The target was a hemerythrin-like metal-binding domain protein from Alphaproteobacteria. Its binding site lay mostly on helices and mixed aromatic and aliphatic side chains with positively charged ones.

Target sequence: MSYEGSFPHAWETGIAEIDDDHRHLFKTLNEFIATDGKSLVDDSHILDWFLAELMNHFEKEERIMEMHGYRAAGEHRDHHRYVFKQLVALKDKNLSPTELAHECQKALIRDLLVKDLPFKEFMQKRKAAG

The starting design, a minibinder of 74 residues: LREEMERKLREVKALAERSVPAALERGKEIYQEMADAFFDDYKRENPGASDDDAEAEVDYELDDLAEFLISLAQ

The two are predicted to dock like this:
Amino acid sequence: MSYEGSFPHAWETGIAEIDDDHRHLFKTLNEFIATDGKSLVDDSHILDWFLAELMNHFEKEERIMEMHGYRAAGEHRDHHRYVFKQLVALKDKNLSPTELAHECQKALIRDLLVKDLPFKEFMQKRKAAG
Amino acid sequence: LREEMERKLREVKALAERSVPAALERGKEIYQEMADAFFDDYKRENPGASDDDAEAEVDYELDDLAEFLISLAQ
Repeated sequence: MSYEGSFPHAWETGIAEIDDDHRHLFKTLNEFIATDGKSLVDDSHILDWFLAELMNHFEKEERIMEMHGYRAAGEHRDHHRYVFKQLVALKDKNLSPTELAHECQKALIRDLLVKDLPFKEFMQKRKAAG
Repeated sequence: LREEMERKLREVKALAERSVPAALERGKEIYQEMADAFFDDYKRENPGASDDDAEAEVDYELDDLAEFLISLAQ
């Protein structure tokens, strides 16, 4: 039984590799915000850290979707480009580190809710059919 | 659509007073439904618009719901 309570069950895709990344990213951002930016252990800016982690996460998502023949994989890749573009644009705004972390959380959740969970439904339908 | 979004946001906020897990589940469903609706509506109303423009409009219209759901999960 998990007592963490840091990541909603409603947001789980059921794909462990994807869910582990979502939990890691969301938890790290929560801790950064809760500690007013003192949880980050390296010298990188919180946004730079998130972009690097997100790139690795997105590559995993795209690989998994392509392996399973998900026809919307191309649309998902285009969405990932959009997300990166929007996050990079935040560098030109005068946001505090915790405000940046909050924007990173929104970007993660938008991707999860709109693109990642529909993939879960696709996978469930393939199992039922197959 | 905006009036529907406002009603649904109030629904999720009211539900959260009784059950955070239920509010998160319902908010997910609403997010997905309204994201599709705003995307399609934007493209229909703006035939020359890029997908990026439509995605930005969806992000704008759903920002309050996204903020609320994150607040429940923190």

All structures and binding outcomes described here were predicted from models of the interface, and none was measured.

The binder's second helix lay against target Pro8, Ala10, Trp11, Leu113, Val114 and Leu117. Its third helix ran from target Tyr82, past Arg110 and Lys106, to Phe26. Each variant was made from the current lead, the best design so far, which at first was the starting design.

The first variant changed binder Asp63 to Glu and Gln74 to Trp. Asp63 had formed salt bridges with target Lys106 and Arg110, and the terminal Gln74 had hydrogen-bonded to target Gln105. For this variant, binding was expected to be weaker than the current lead's. Trp74 lay against target Phe26, Asn30, Gln105, Leu108 and Ile109 but lacked the hydrogen bond, and Glu63 bridged only to Lys106. The added packing apparently did not repay the lost polar contacts.

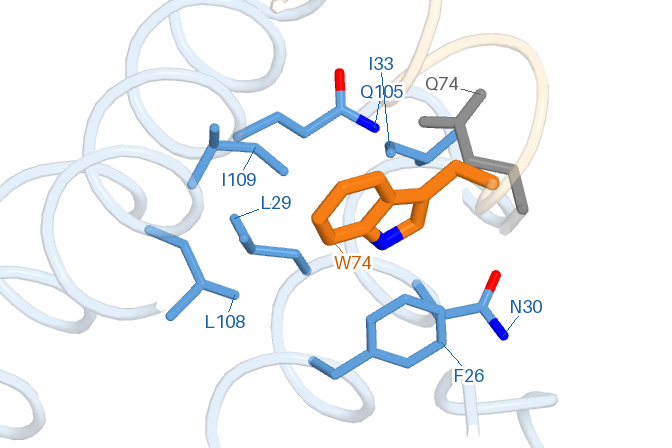
Gln74 to Trp, with the old side chain gray, the new one orange, and target residues including Phe26, Gln105 and Ile109 blue. Here and below, any dashes link polar atoms that lie close in one sampled model; a bond that most other predictions lack is treated as absent in the text.

Next, in the binder's third helix, came Ala56 to Phe and Leu69 to Ser. The backbone of Ala56 had hydrogen-bonded to target Tyr82, while Leu69 had only grazed target Trp11 and Leu113. The predicted consequence was preserved binding. Phe56 kept the backbone bond and Ser69 still brushed Trp11, suggesting that neither original side chain had contributed much.

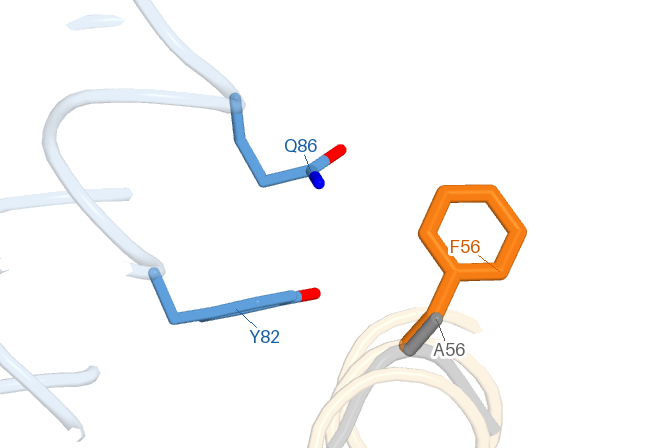
Ala56 to Phe, beside target Tyr82 and Gln86.

In the second helix, Leu24 to Thr was paired with Glu25 to Met. Leu24 had rested on target Pro8 and Trp11, and Glu25 on target Ala10. These replacements left modelled binding flat against the current lead. Both new residues kept the same partners, which probably explained the tolerance, and Thr24 added a backbone hydrogen bond to Trp11.

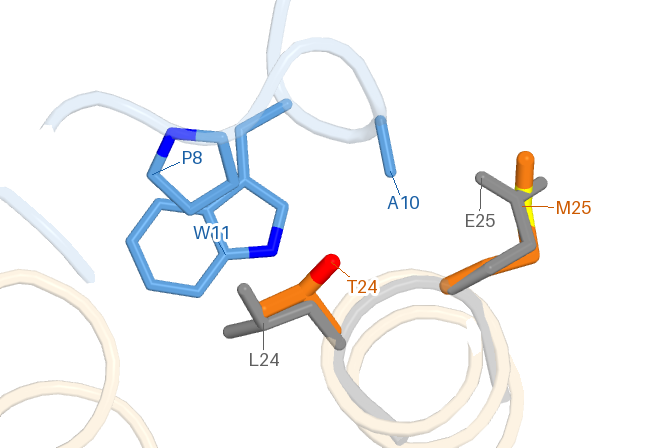
Leu24 to Thr and Glu25 to Met, with target Pro8, Ala10 and Trp11.

Lys28 to Ala shortened a second-helix side chain that had lain against target Leu113 and Leu117. Binding was expected to be on par with the current lead's. Ala28 scarcely reached those leucines, so the lysine's packing seemed dispensable.

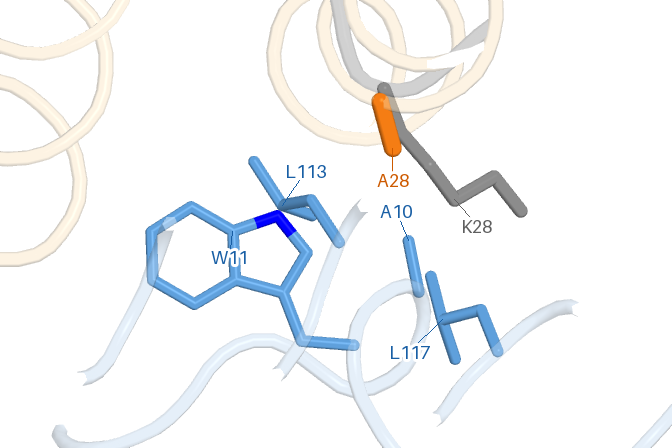
Lys28 to Ala, near target Trp11, Leu113 and Leu117.

Glu25 to Ala and Asp63 to Trp together altered the binder's contact with target Ala10 and its bridges to target Lys106 and Arg110. The computed consequence was greatly weakened binding. Ala25 hardly met Ala10, and Trp63 leaned on Lys106 with neither salt bridge. Removing an acid from between two positive side chains was the likelier cause, although neither replacement was tested alone.

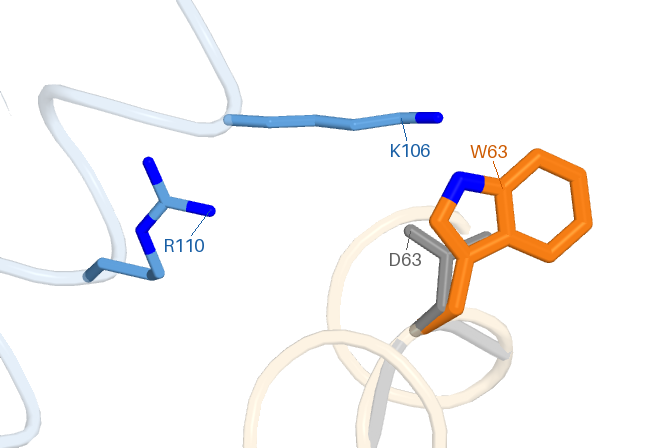
Asp63 to Trp, with target Lys106 and Arg110.

Another variant combined Glu25 to Asn, beside target Ala10, with Ala73 to Ser. Ala73, at the end of the third helix, had nestled against target Pro8, Trp11 and Phe26. Predicted binding stayed level with the current lead's. Asn25 still met Ala10, and Ser73 kept Pro8 and Trp11 while losing Phe26. Serine was presumably small enough to stand in for alanine.

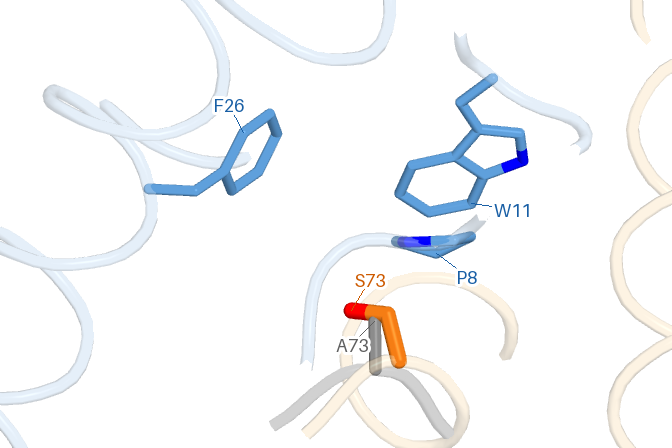
Ala73 to Ser, among target Pro8, Trp11 and Phe26.

Leu24 to Phe put an aromatic ring where the binder touched target Pro8 and Trp11. This variant was expected to bind about as well as the current lead. The ring met the same two residues, and its extra bulk seemed to offer nothing further.

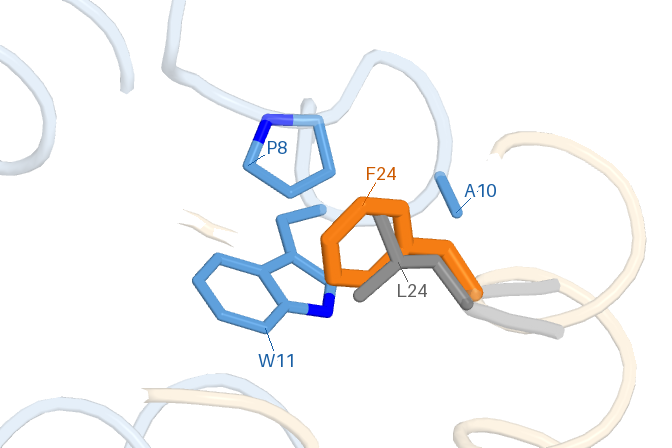
Leu24 to Phe, with target Pro8, Ala10 and Trp11.

Gln32 to Val was then tried with Ile70 to Lys. Gln32, in the second helix, had hydrogen-bonded to the backbone of target Leu113, and Ile70, in the third, had packed against target Gln105, Lys106 and Ile109. The predicted result was weakened binding. Val32 lost the hydrogen bond and touched target Leu117, while Lys70 kept its neighbours and bonded to target His102. Either the lost bond or a positive charge beside Lys106 could have been responsible.

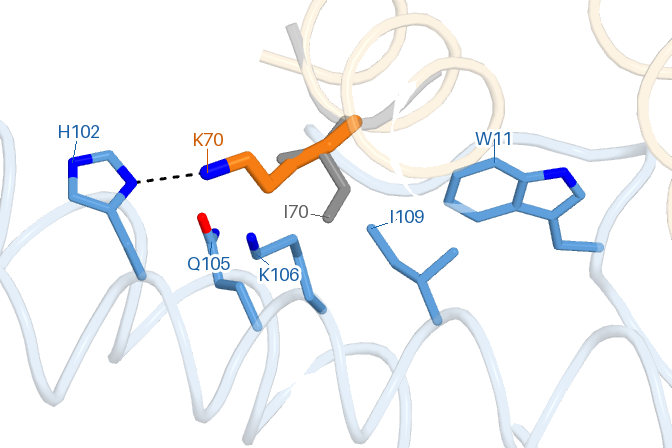
Ile70 to Lys, near target His102, Gln105, Lys106 and Ile109.

Asp63 to Glu returned on its own, lengthening the binder acid that bridged target Lys106 and Arg110. Modelled binding was flat relative to the current lead. Glu63 kept only the Lys106 bridge and approached the like-charged target Glu103. One bridge apparently sufficed here, which pointed to Trp74, or the combination, as the first variant's problem.

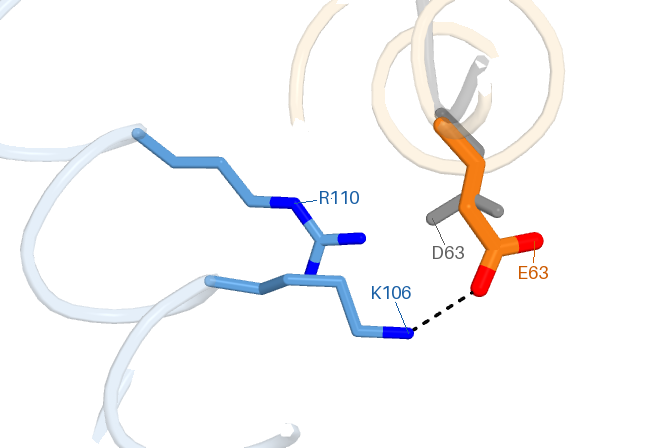
Asp63 to Glu, with target Lys106 and Arg110.

Ala66 to Leu enlarged a third-helix residue that had made no steady contact with the target. For this variant, binding was expected to be stronger than the current lead's. Leu66 reached target Lys106, Ile109 and Arg110. Lysine and arginine carry their charges on hydrocarbon stems, and the leucine probably filled a gap between those stems and the isoleucine. This variant became the current lead.

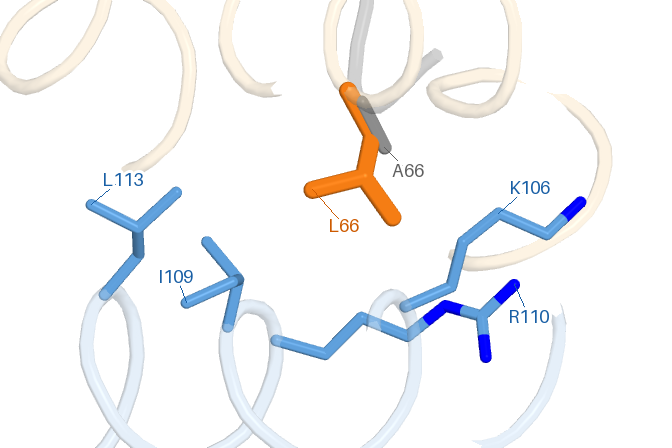
Ala66 to Leu, among target Lys106, Ile109, Arg110 and Leu113.

On that background, Leu24 to Tyr was combined with Asp59 to Arg. Leu24 had touched target Pro8 and Trp11, while Asp59, in the third helix, had hydrogen-bonded to target Tyr82 and formed a salt bridge with target Arg110. The computed consequence was weakened binding. Tyr24 kept its partners and Arg59 still bonded to Tyr82, but Arg110 now faced a like charge. Binder Asp63 also lost its Arg110 bridge, and binder Glu55 and Ala56 lost hydrogen bonds. Charge reversal was the more plausible cause, though it was not isolated.

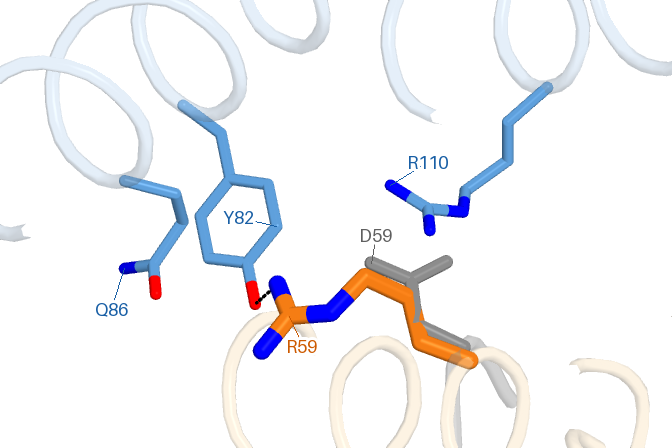
Asp59 to Arg, with target Tyr82, Gln86 and Arg110.

Leu66 to His changed the binder residue lying on target Lys106, Ile109 and Arg110. Predicted binding fell far below the current lead's. His66 kept these neighbours and hydrogen-bonded to the Lys106 backbone, but binder Asp63 lost its bridge to Arg110. A polar ring was probably costly to bury there and may have disturbed the arginine.

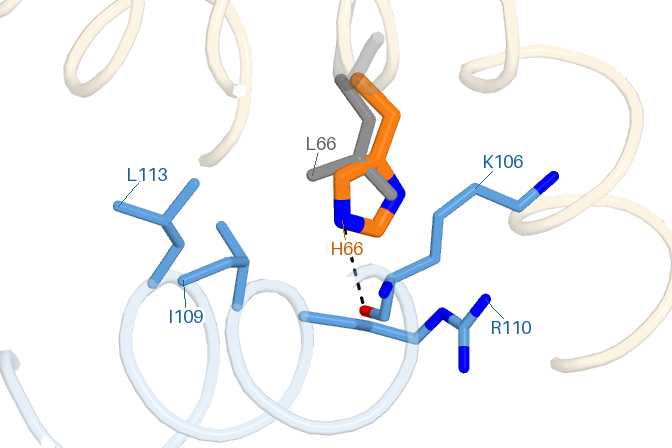
Leu66 to His, among target Lys106, Ile109, Arg110 and Leu113.

Leu69 to Lys replaced a third-helix residue that had only skimmed target Trp11 and Leu113. Binding was expected to be weaker than the current lead's. Lys69 packed against Leu113. Since serine had been tolerated in an earlier pair, the likely difficulty was a long, charged side chain beside a nonpolar patch.

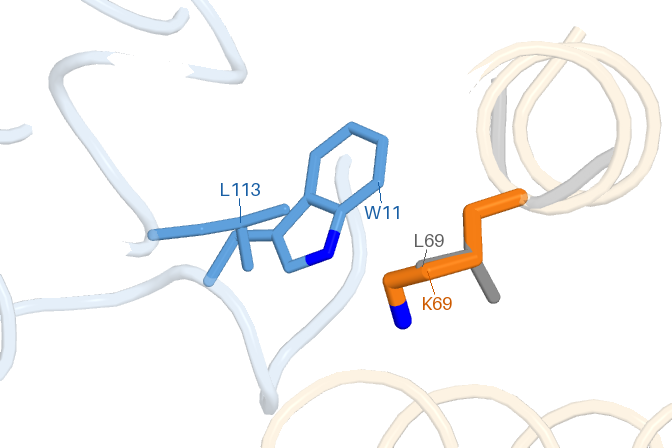
Leu69 to Lys, near target Trp11 and Leu113.

Leu66 to Ile moved the branch point of the binder side chain touching target Lys106, Ile109 and Arg110. The modelled result was preserved binding. Ile66 held Lys106 and Ile109 but not Arg110, suggesting that aliphatic bulk mattered more than exact shape. The current lead kept its leucine.

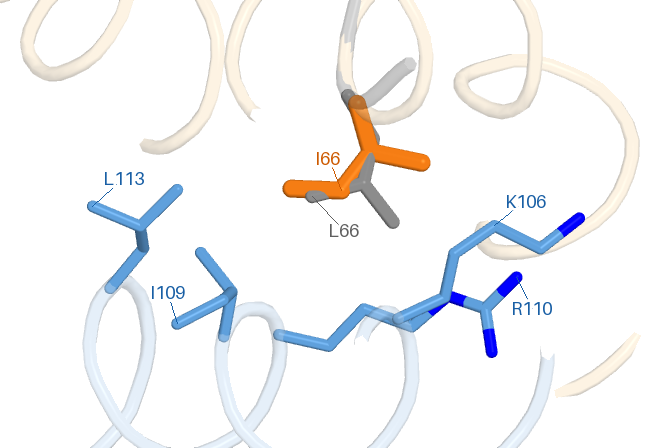
Leu66 to Ile, among target Lys106, Ile109, Arg110 and Leu113.

Leu24 to Phe, at the binder's contact with target Pro8 and Trp11, was repeated with Leu66 present. Predicted binding was level with the current lead's. Phe24 again met the same partners, consistent with an undemanding position.

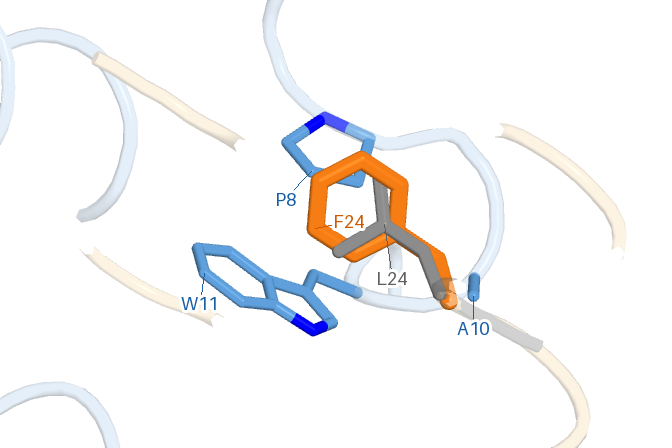
Leu24 to Phe, beside target Pro8, Ala10 and Trp11.

Lys28 to Ala was then paired with Glu55 to Trp. Lys28 had lain against target Leu113 and Leu117, while Glu55, in the third helix, had hydrogen-bonded to target His79 and touched target Tyr82. This variant was expected to bind more strongly than the current lead, and both replacements were kept. Ala28 made only glancing contacts, whereas Trp55 packed against His79 and Tyr82 and formed a backbone hydrogen bond to the tyrosine. Because Lys28 to Ala alone had been neutral in the starting design, packing among these rings was the likelier source of the gain, though Trp55 was never tested alone.

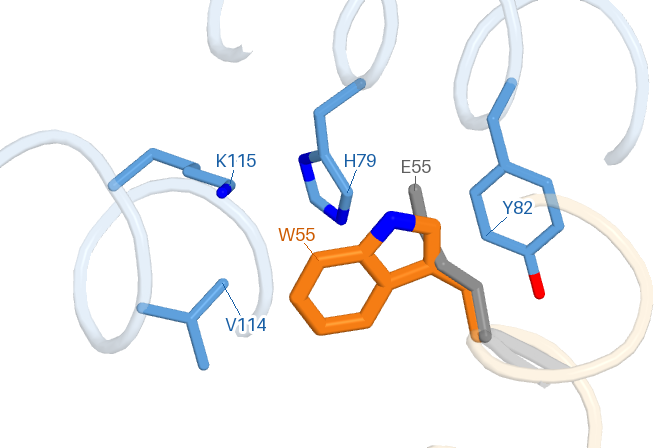
Glu55 to Trp, with target His79, Tyr82, Val114 and Lys115.

That variant was the best overall, carrying Lys28 to Ala, Glu55 to Trp and Ala66 to Leu. It was predicted to bind far better than the starting design, and its interface was modelled with confidence.

Final sequence: LREEMERKLREVKALAERSVPAALERGAEIYQEMADAFFDDYKRENPGASDDDAWAEVDYELDDLLEFLISLAQ

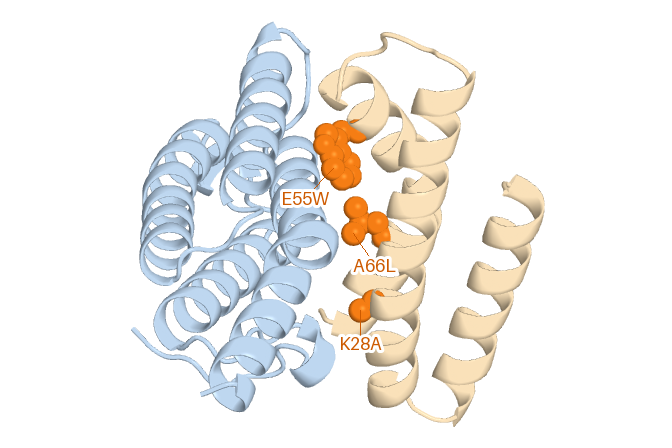
The final complex, with the target pale blue, the binder pale orange, and side chains that differ from the start as orange spheres.

The predictions favored an interface carried mainly by the binder's third helix. Position 66 did best with leucine or isoleucine against target Lys106 and Ile109, and position 55 probably benefited from a large aromatic against target His79 and Tyr82. Acids at binder positions 59 and 63 complemented target Arg110 and Lys106. Binder Gln32, Ile70 and Gln74 seemed worth keeping, though each was changed only in a pair, and Tyr31 packed against target Leu113 and Val114 without ever being varied. Positions 24 and 28 were forgiving. The predictions disfavored histidine at 66 and lysine at 69 and, less certainly, positive charge at 59 or 70 and tryptophan at 63 or 74.